The target is a VCBS repeat-containing protein from Amycolatopsis, possibly a single domain of it.

Target sequence: MLASGAASAAPQPQRAAVDLDGDGTPDLATLTTTGDYTQRLEFTVRGVTTAVDLPGAPAPMRVTDIDGDGRQEVVVLETAGANTLWYGVWDYDGTGPRTLSTTDGEKLYLYEGGGVTTRLGYECADNSSGGRDLITLAALMDDNTSAMTYSGQRVLYEIHDGTAREVTTYTITSAPQDDPVLRTTPESCV

Starting nanobody, numbered sequentially along the chain: DVQLVESGGGLVQAGGSLRVSCAASGRTSRINSMGWFRQAPGKEREFVAAIVFITGRTYYADSVKGRFTISRDSAKNTVYLQMNSLKPEDTAVYYCAASRRIVFDVESFKRHPRYWGQGTQVTVSS

Backbone model:
């Protein structure tokens, strides 16, 4: 059997300088495509490489400091729907890549997109302790309205050691489509 | 703590209709969506339908669109699944599920249910 020797060369790995352990010296995050919808995230910290396999197709990694504590994270696109993007958030727990999770252990994805019928996003806000809180937005177009209004929530999370604790939920009720409450600034997490 | 109790399952002939219901109790103020999954013997649990409380938006699996309707009562703590034009392949245990999150598509409900009922059997004879 001829191997398809014309199979595309594997895309070059993406590399990002990331302070994963908070020591002020950049570590290395590497994201490699391993198949059509599979990829591998590697963290190299003090010469030791650890890894996790992920779903997803090539997209640029984002480097963030979501809780503002100097330990950076990477944000990796893991699923793309028709109008939605699903990002996993990965930090280093001292032994390898760890996904951001809620206090009940559920993986917390960050979302963007939504097309006409949905507004999704995330951002960070400075908190009174000198760090940051994570805010997520999910709002849906109201049914049967010509005014194109949206209802949903913004959820504020405190992040500690890769765990997101829901602190406050802000309800959005019939916001008009241009209301700033329906937008987020993910750059605020950088 | 949220508890979900299904009712209304049973035996029905193909082409018939059945309505199952799910009542939520306990700390229900944070439930933002509810829905239904089903599991036939030897198969994986599959999504059926969901409804988002704040907007009333609904989602359906392709296999049930046009035949099944999810709704909720004005009390906000009970959802119904009206199943019409039933087929033998609809035979399954139907599970109610609830989530604290705003669901924006089928995948988001599939990944985020936090509370589950015990299930109610629906059997469709040919």

All structures and binding outcomes here come from computation, not measurement.

## Step 1

The binder takes Val52Ile in CDR2 and Val103Met in CDR3. Val52 rests against target Leu140, which Val103 only grazes. The pair comes out far behind in the prediction, and the starting nanobody remains the working design. The model finds no convincing docked arrangement. Larger side chains may crowd the leucine, but either mutation could be responsible.

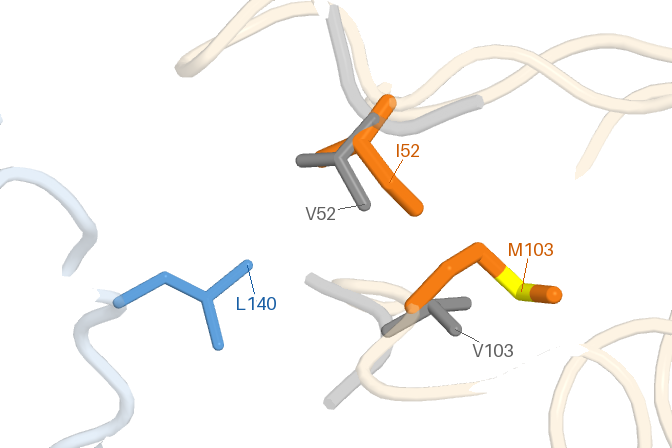
Val52Ile and Val103Met near target Leu140, with old side chains in gray, new ones in orange and target residues in blue. Here and below, any dashes link polar atoms that lie close in one sampled model; the description keeps to bonds found in a majority of the models.

## Step 2

Thr55Asn changes a CDR2 residue lying against target Ser151, and His112Arg replaces a CDR3 hydrogen bond partner of target Tyr111. The prediction is essentially unchanged, so neither is kept. Asn55 hydrogen bonds to the target's Asp142 and Leu140 backbone. Arg112 finds no lasting partner, and binder Arg57 loses its bond to the target Thr117 backbone. Gains and losses may cancel.

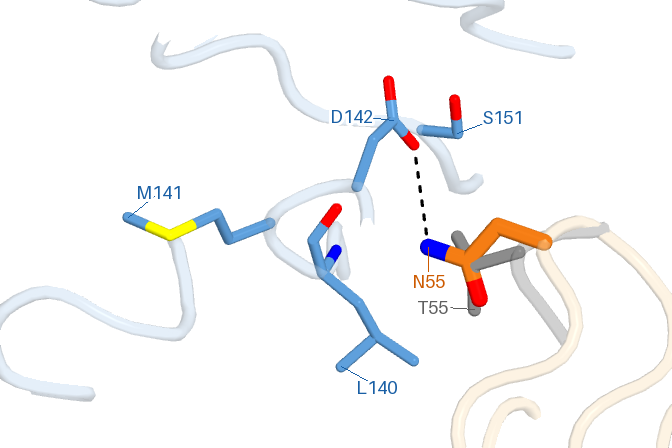
Thr55Asn with target Leu140, Met141, Asp142 and Ser151.

## Step 3

Val52Tyr alters the binder's contact with target Leu140, while Arg114Lys alters a CDR3 salt bridge to target Asp104. By the model, this variant is far less likely to bind, and it is dropped. It has no reliable placement on the target. Since lysine keeps the charge, the bulky tyrosine is the likelier cause, though it is not tested alone.

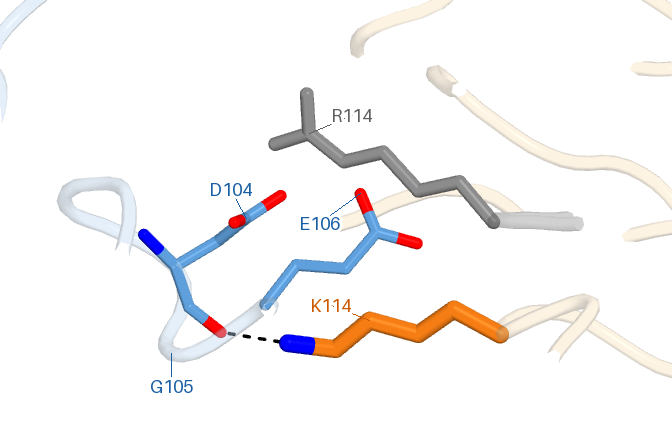
Arg114Lys with target Asp104, Gly105 and Glu106.

## Step 4

Arg100Ala removes a CDR3 side chain that forms a salt bridge with target Glu166. The mutation is predicted to be damaging, and arginine stays. Ala100 makes no persistent contact, and binder Arg57 again loses the target Thr117 backbone. A positive charge here probably helps by reaching an acidic side chain.

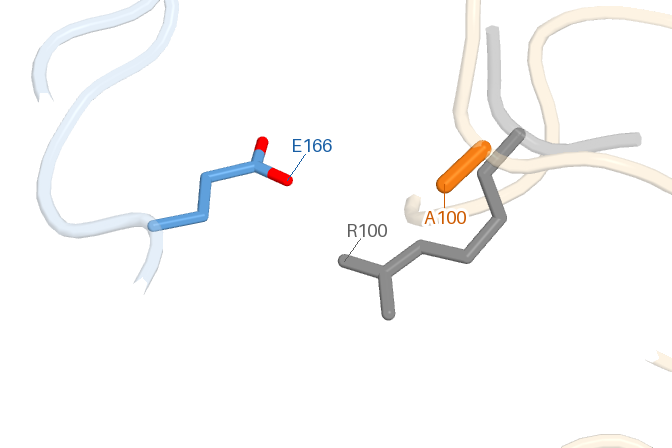
Arg100Ala with target Glu166.

## Step 5

Tyr59Phe changes a CDR2 residue that brushes target Leu140, and Ser108Phe a CDR3 residue set against target Trp86. The pair underperforms badly in silico and is discarded. Phe59 loses touch, while Phe108 meets target Trp86 and Tyr111. Elsewhere, binder Asn32, Ile54 and Arg57 lose their respective contacts with target Gln153, Gly152 and the Met141 backbone, although Arg57 now leans on target Thr117. The added ring may unseat the other loops.

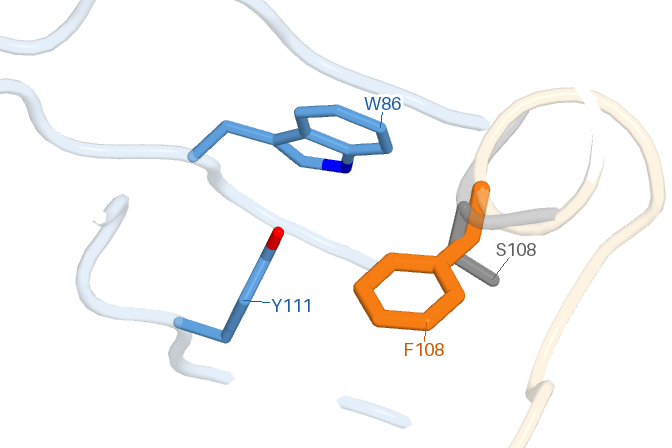
Ser108Phe with target Trp86 and Tyr111.

## Step 6

Thr55Asn now comes alone, replacing the binder threonine beside target Ser151. It is predicted to be advantageous and enters the working design. Asn55 hydrogen bonds to target Asp142 and the backbone of Leu140 and Met141. Its amide can both donate and accept hydrogen bonds, which likely suits this strand end. By comparison, His112Arg appears to cancel the benefit in step 2.

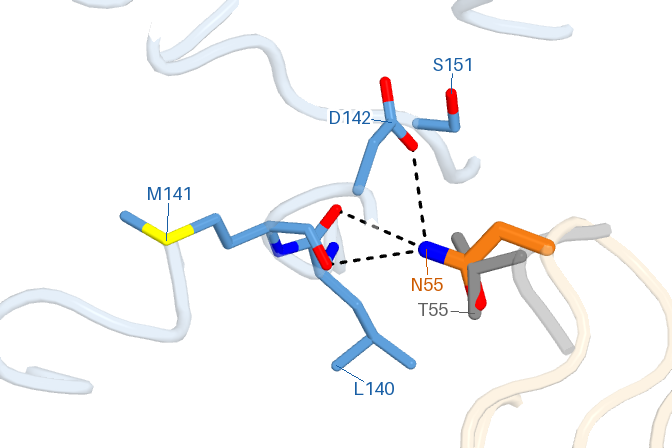
Thr55Asn with target Leu140, Met141, Asp142 and Ser151.

## Step 7

Lys110Ile changes a CDR3 residue with no regular target partner. The mutation is predicted to be tolerated, without gain, and is not adopted. Isoleucine also stays clear of the target, which probably explains why the charge matters little.

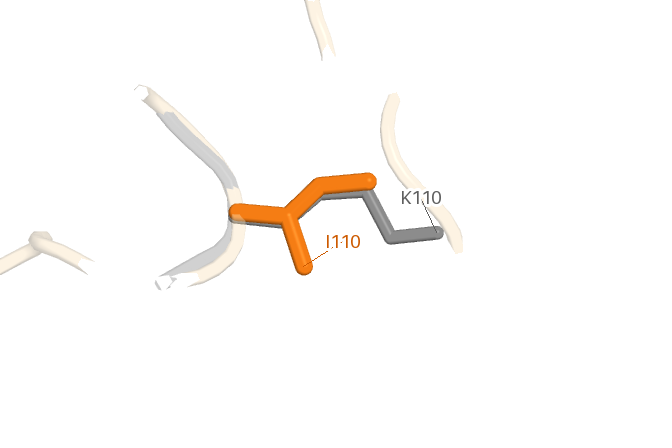
Lys110Ile, with no target residue close enough to draw.

## Step 8

Arg30Lys shortens a CDR1 side chain that forms a salt bridge with target Glu166. Val103Pro accompanies it, at the binder's glancing contact with target Leu140. Together they come out ahead in the prediction, and both are carried forward.

Lys30 only skims Glu166, Pro103 still grazes Leu140, and binder Ile102 loses target Ala138. These contacts do not explain the gain. Proline might stiffen CDR3 in a useful shape, but neither mutation can be credited alone.

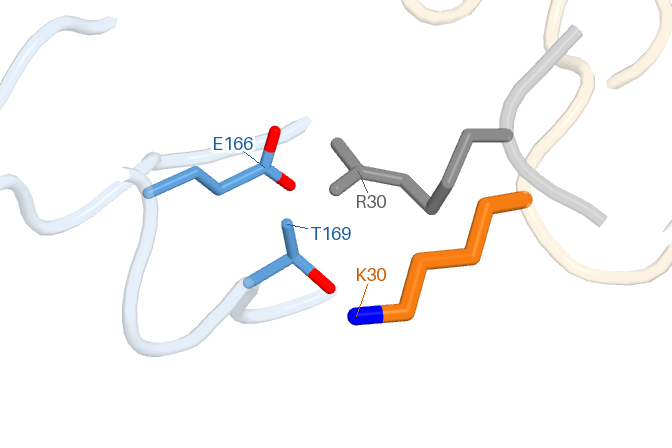
Arg30Lys with target Glu166 and Thr169.

## Step 9

Ile31Leu changes a CDR1 residue without a consistent target contact, and Ser108Ala strips the hydroxyl from the binder residue beside target Trp86. The result is expected to be a much weaker binder and is set aside. The model cannot settle on a complex. Either modest change might disturb loop shape, but there are no contacts to show how.

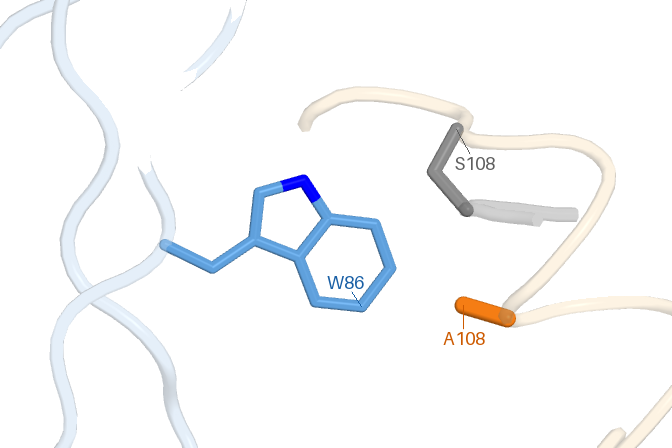
Ser108Ala with target Trp86.

## Step 10

In CDR3, Arg100Lys alters the salt bridge to target Glu166, and Arg111Ala trims a side chain lying on target Trp86. The pair draws level in silico, leaving the working design unchanged. Lys100 pairs with target Asp104, which binder Arg114 gives up, and binder Pro113 meets target Glu106. Ala111 still touches Trp86, suggesting that this contact needs no long side chain.

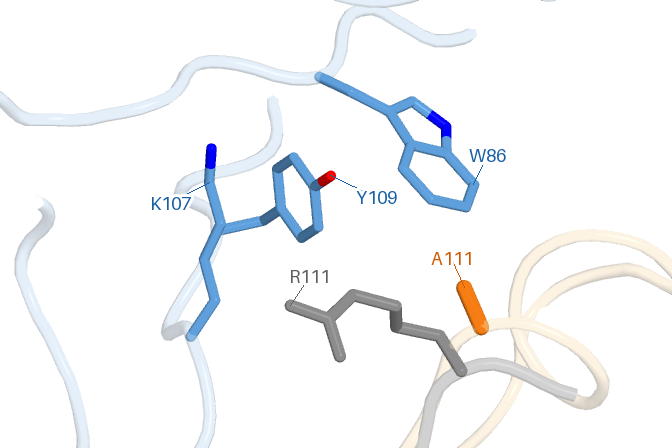
Arg111Ala with target Trp86, Lys107 and Tyr109.

## Step 11

Arg111Ala, at the contact with target Trp86, now comes with Pro113Asp, at a CDR3 position with no stable partner. This combination outperforms the working design in silico and replaces it.

Ala111 keeps its contact, while binder Arg114 loses its salt bridge to target Asp104. Asp113 sits against target Glu106 and makes a backbone hydrogen bond to it, despite their like charges. Replacing proline frees a backbone NH and loosens the loop, which may help, but the two contributions are not separated.

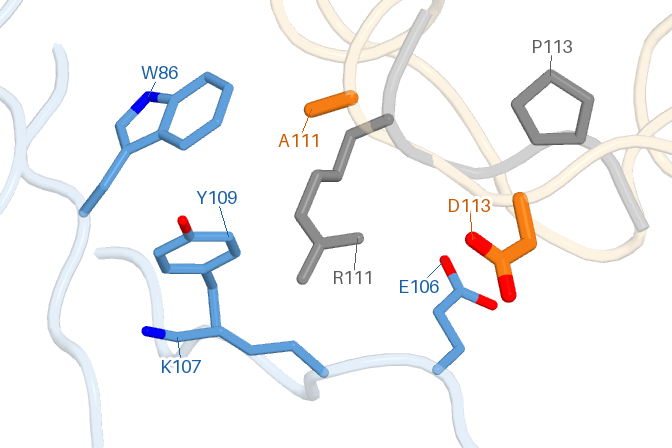
Arg111Ala and Pro113Asp with target Trp86, Glu106, Lys107 and Tyr109.

## Step 12

Asn32Thr changes the CDR1 hydrogen bond partner of target Gln153. Arg57Leu replaces a CDR2 residue that lies on target Leu140 and bonds to the backbone of Thr117 and Met141. The model rates the variant less likely to bind, so it is not kept. Thr32 hardly reaches Gln153, and Leu57 retains only the Leu140 contact. Lost hydrogen bonds at either position could account for the decline.

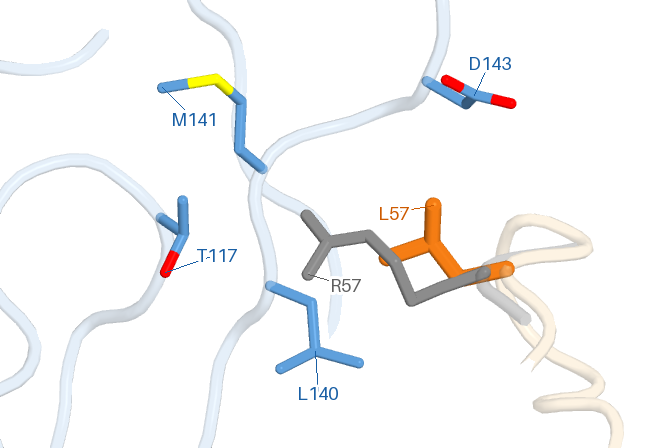
Arg57Leu with target Thr117, Leu140, Met141 and Asp143.

## Step 13

Phe104Leu replaces the CDR3 ring nestled among target Thr84, Trp86, Tyr111, Thr118 and Leu120. This single mutation is predicted to be severely damaging, and phenylalanine stays. Leucine misses Trp86 and Thr118. Binder Asn55 and Arg57 also lose contacts with target Leu140, and Arg57 with Thr117. The ring probably fills this site and steadies the wider interface in a way leucine cannot.

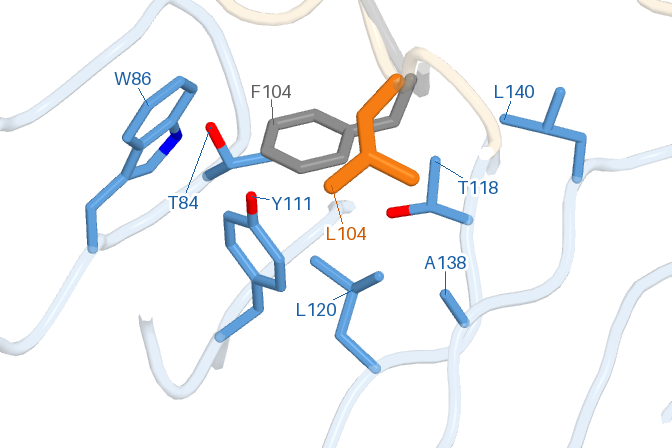
Phe104Leu with target Thr84, Trp86, Tyr111, Thr118 and Leu120.

## Step 14

Ser108Thr adds a methyl group to the binder residue against target Trp86. The variant comes out behind in the prediction and is dropped. Thr108 touches target Trp86 and Tyr111, while binder Phe104 loses Trp86. The methyl may intrude on the ring's packing. Size is not necessarily the whole story, since the alanine variant in step 9 also fares poorly, albeit with a second mutation.

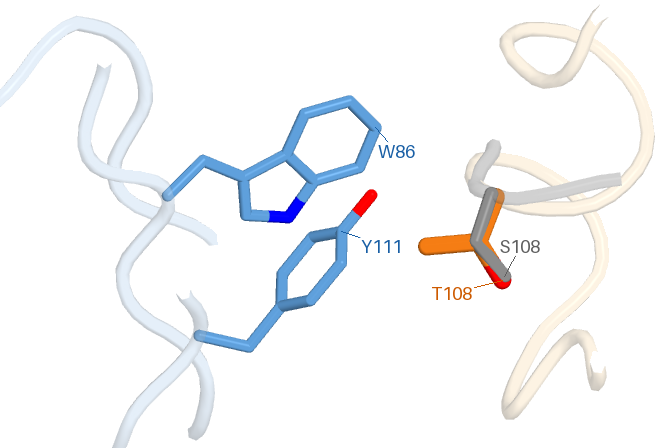
Ser108Thr with target Trp86 and Tyr111.

## Step 15

Asn32Ile removes the binder amide bonded to target Gln153, and Arg101Gln neutralizes a CDR3 residue that forms a salt bridge with target Glu106. The variant is expected to be a weaker binder, and the working design stands. Ile32 merely rests on Gln153, Gln101 touches and hydrogen bonds to Glu106, and binder Arg57 loses the target Thr117 backbone. Both partners remain in reach, but the replacement interactions are plausibly weaker.

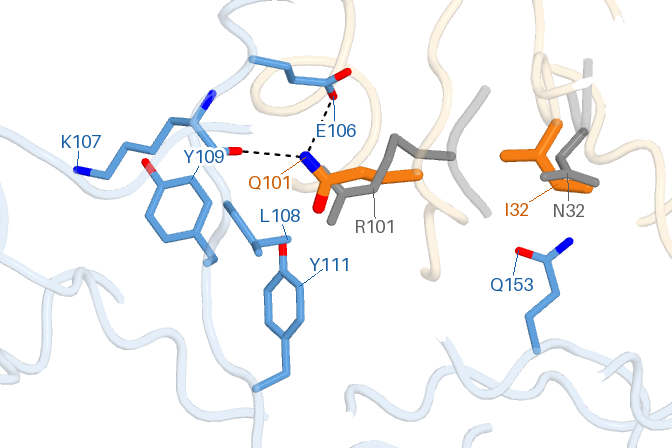
Arg101Gln and Asn32Ile with target Glu106, Tyr109, Tyr111 and Gln153.

## Step 16

Arg101Tyr and Ser108Leu enlarge the nonpolar surface of CDR3, where the old residues meet target Glu106 and Trp86 respectively. The pair falls far behind in the prediction and is discarded.

The nanobody docks differently. Tyr101 lies on target Trp86 and Tyr109 and bonds to the Lys107 backbone, while Leu108 meets target Thr79, Gly81 and Trp86. Binder Arg27 and Arg57 gain salt bridges to target Asp104 and Asp143. These apparently cannot offset the shift, which costs binder Asn32 its bond to target Gln153, and binder Val52 and Asn55 their original contacts with target Leu140.

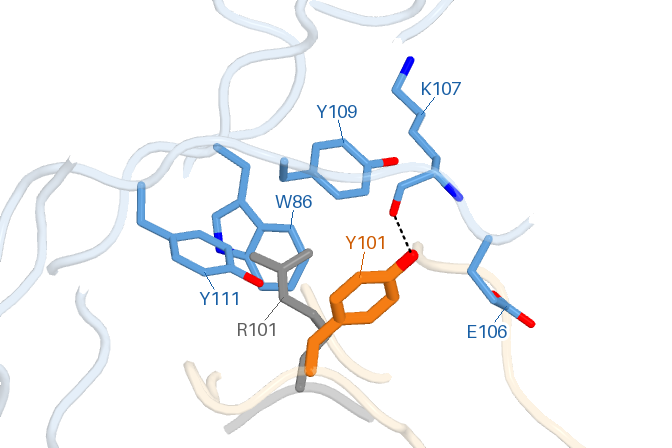
Arg101Tyr with target Trp86, Glu106, Lys107, Tyr109 and Tyr111, with the old binder laid onto the new pose.

## Step 17

Arg100Lys revisits the binder's salt bridge to target Glu166, and Asp113Val replaces the residue against target Glu106. The pair is predicted to be tolerated but no better, and is not adopted. Lys100 again switches to target Asp104, and Val113 loses contact. Binder His112 gains a hydrogen bond to Glu106, and binder Arg114 returns to Asp104. Neighbors seem able to compensate along this acidic loop.

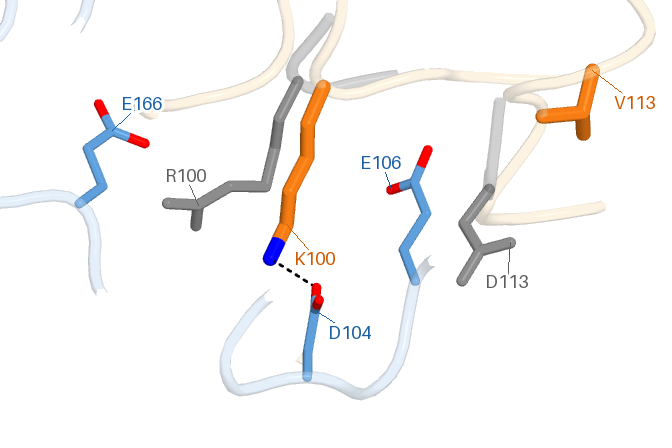
Arg100Lys and Asp113Val with target Asp104, Glu106 and Glu166.

## What the target wants

The best design, from step 11, carries Arg30Lys, Thr55Asn, Val103Pro, Arg111Ala and Pro113Asp. It is expected to be a much stronger binder than the start, with a confidently modelled interface.

Final sequence: DVQLVESGGGLVQAGGSLRVSCAASGRTSKINSMGWFRQAPGKEREFVAAIVFINGRTYYADSVKGRFTISRDSAKNTVYLQMNSLKPEDTAVYYCAASRRIPFDVESFKAHDRYWGQGTQVTVSS

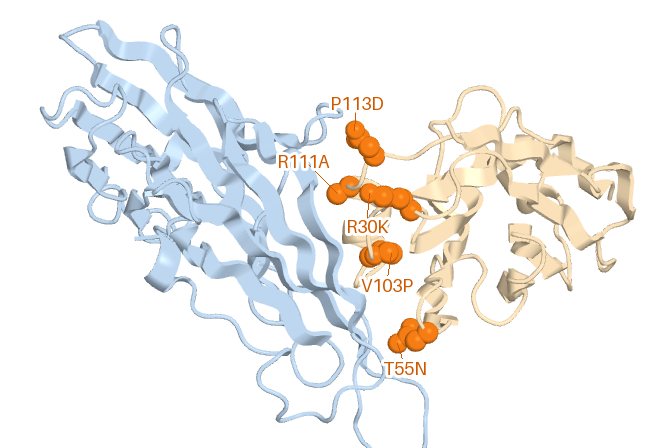
The final complex, with the target in pale blue, the binder in pale orange and side chains that differ from the start as orange spheres.

The predictions favor an aromatic anchor, binder Phe104, in the site around target Trp86, Tyr111 and Leu120. Beside it they favor serine at binder position 108 and His112 bonded to target Tyr111, while alanine suffices at binder position 111. Target Leu140 is covered by binder Val52, Ile102 and Arg57, with binder Ile54 against target Ser151 and Gly152.

Around this core, the model prefers hydrogen bonding side chains: binder Asn55 for target Asp142 and the adjoining backbone, Arg57 for the target Thr117 and Met141 backbone, and Asn32 for target Gln153. It also favors positive charge at binder position 100, toward target Glu166 or Asp104, and probably at 101, toward target Glu106. Binder positions 110 and 113 look more permissive.

The predictions argue most directly against shrinking binder Phe104, replacing Ser108 or removing the charge at position 100. With less certainty, because those mutations come in pairs, they discourage enlarging binder Val52 or giving up the polar interactions of Asn32, Arg57 and Arg101.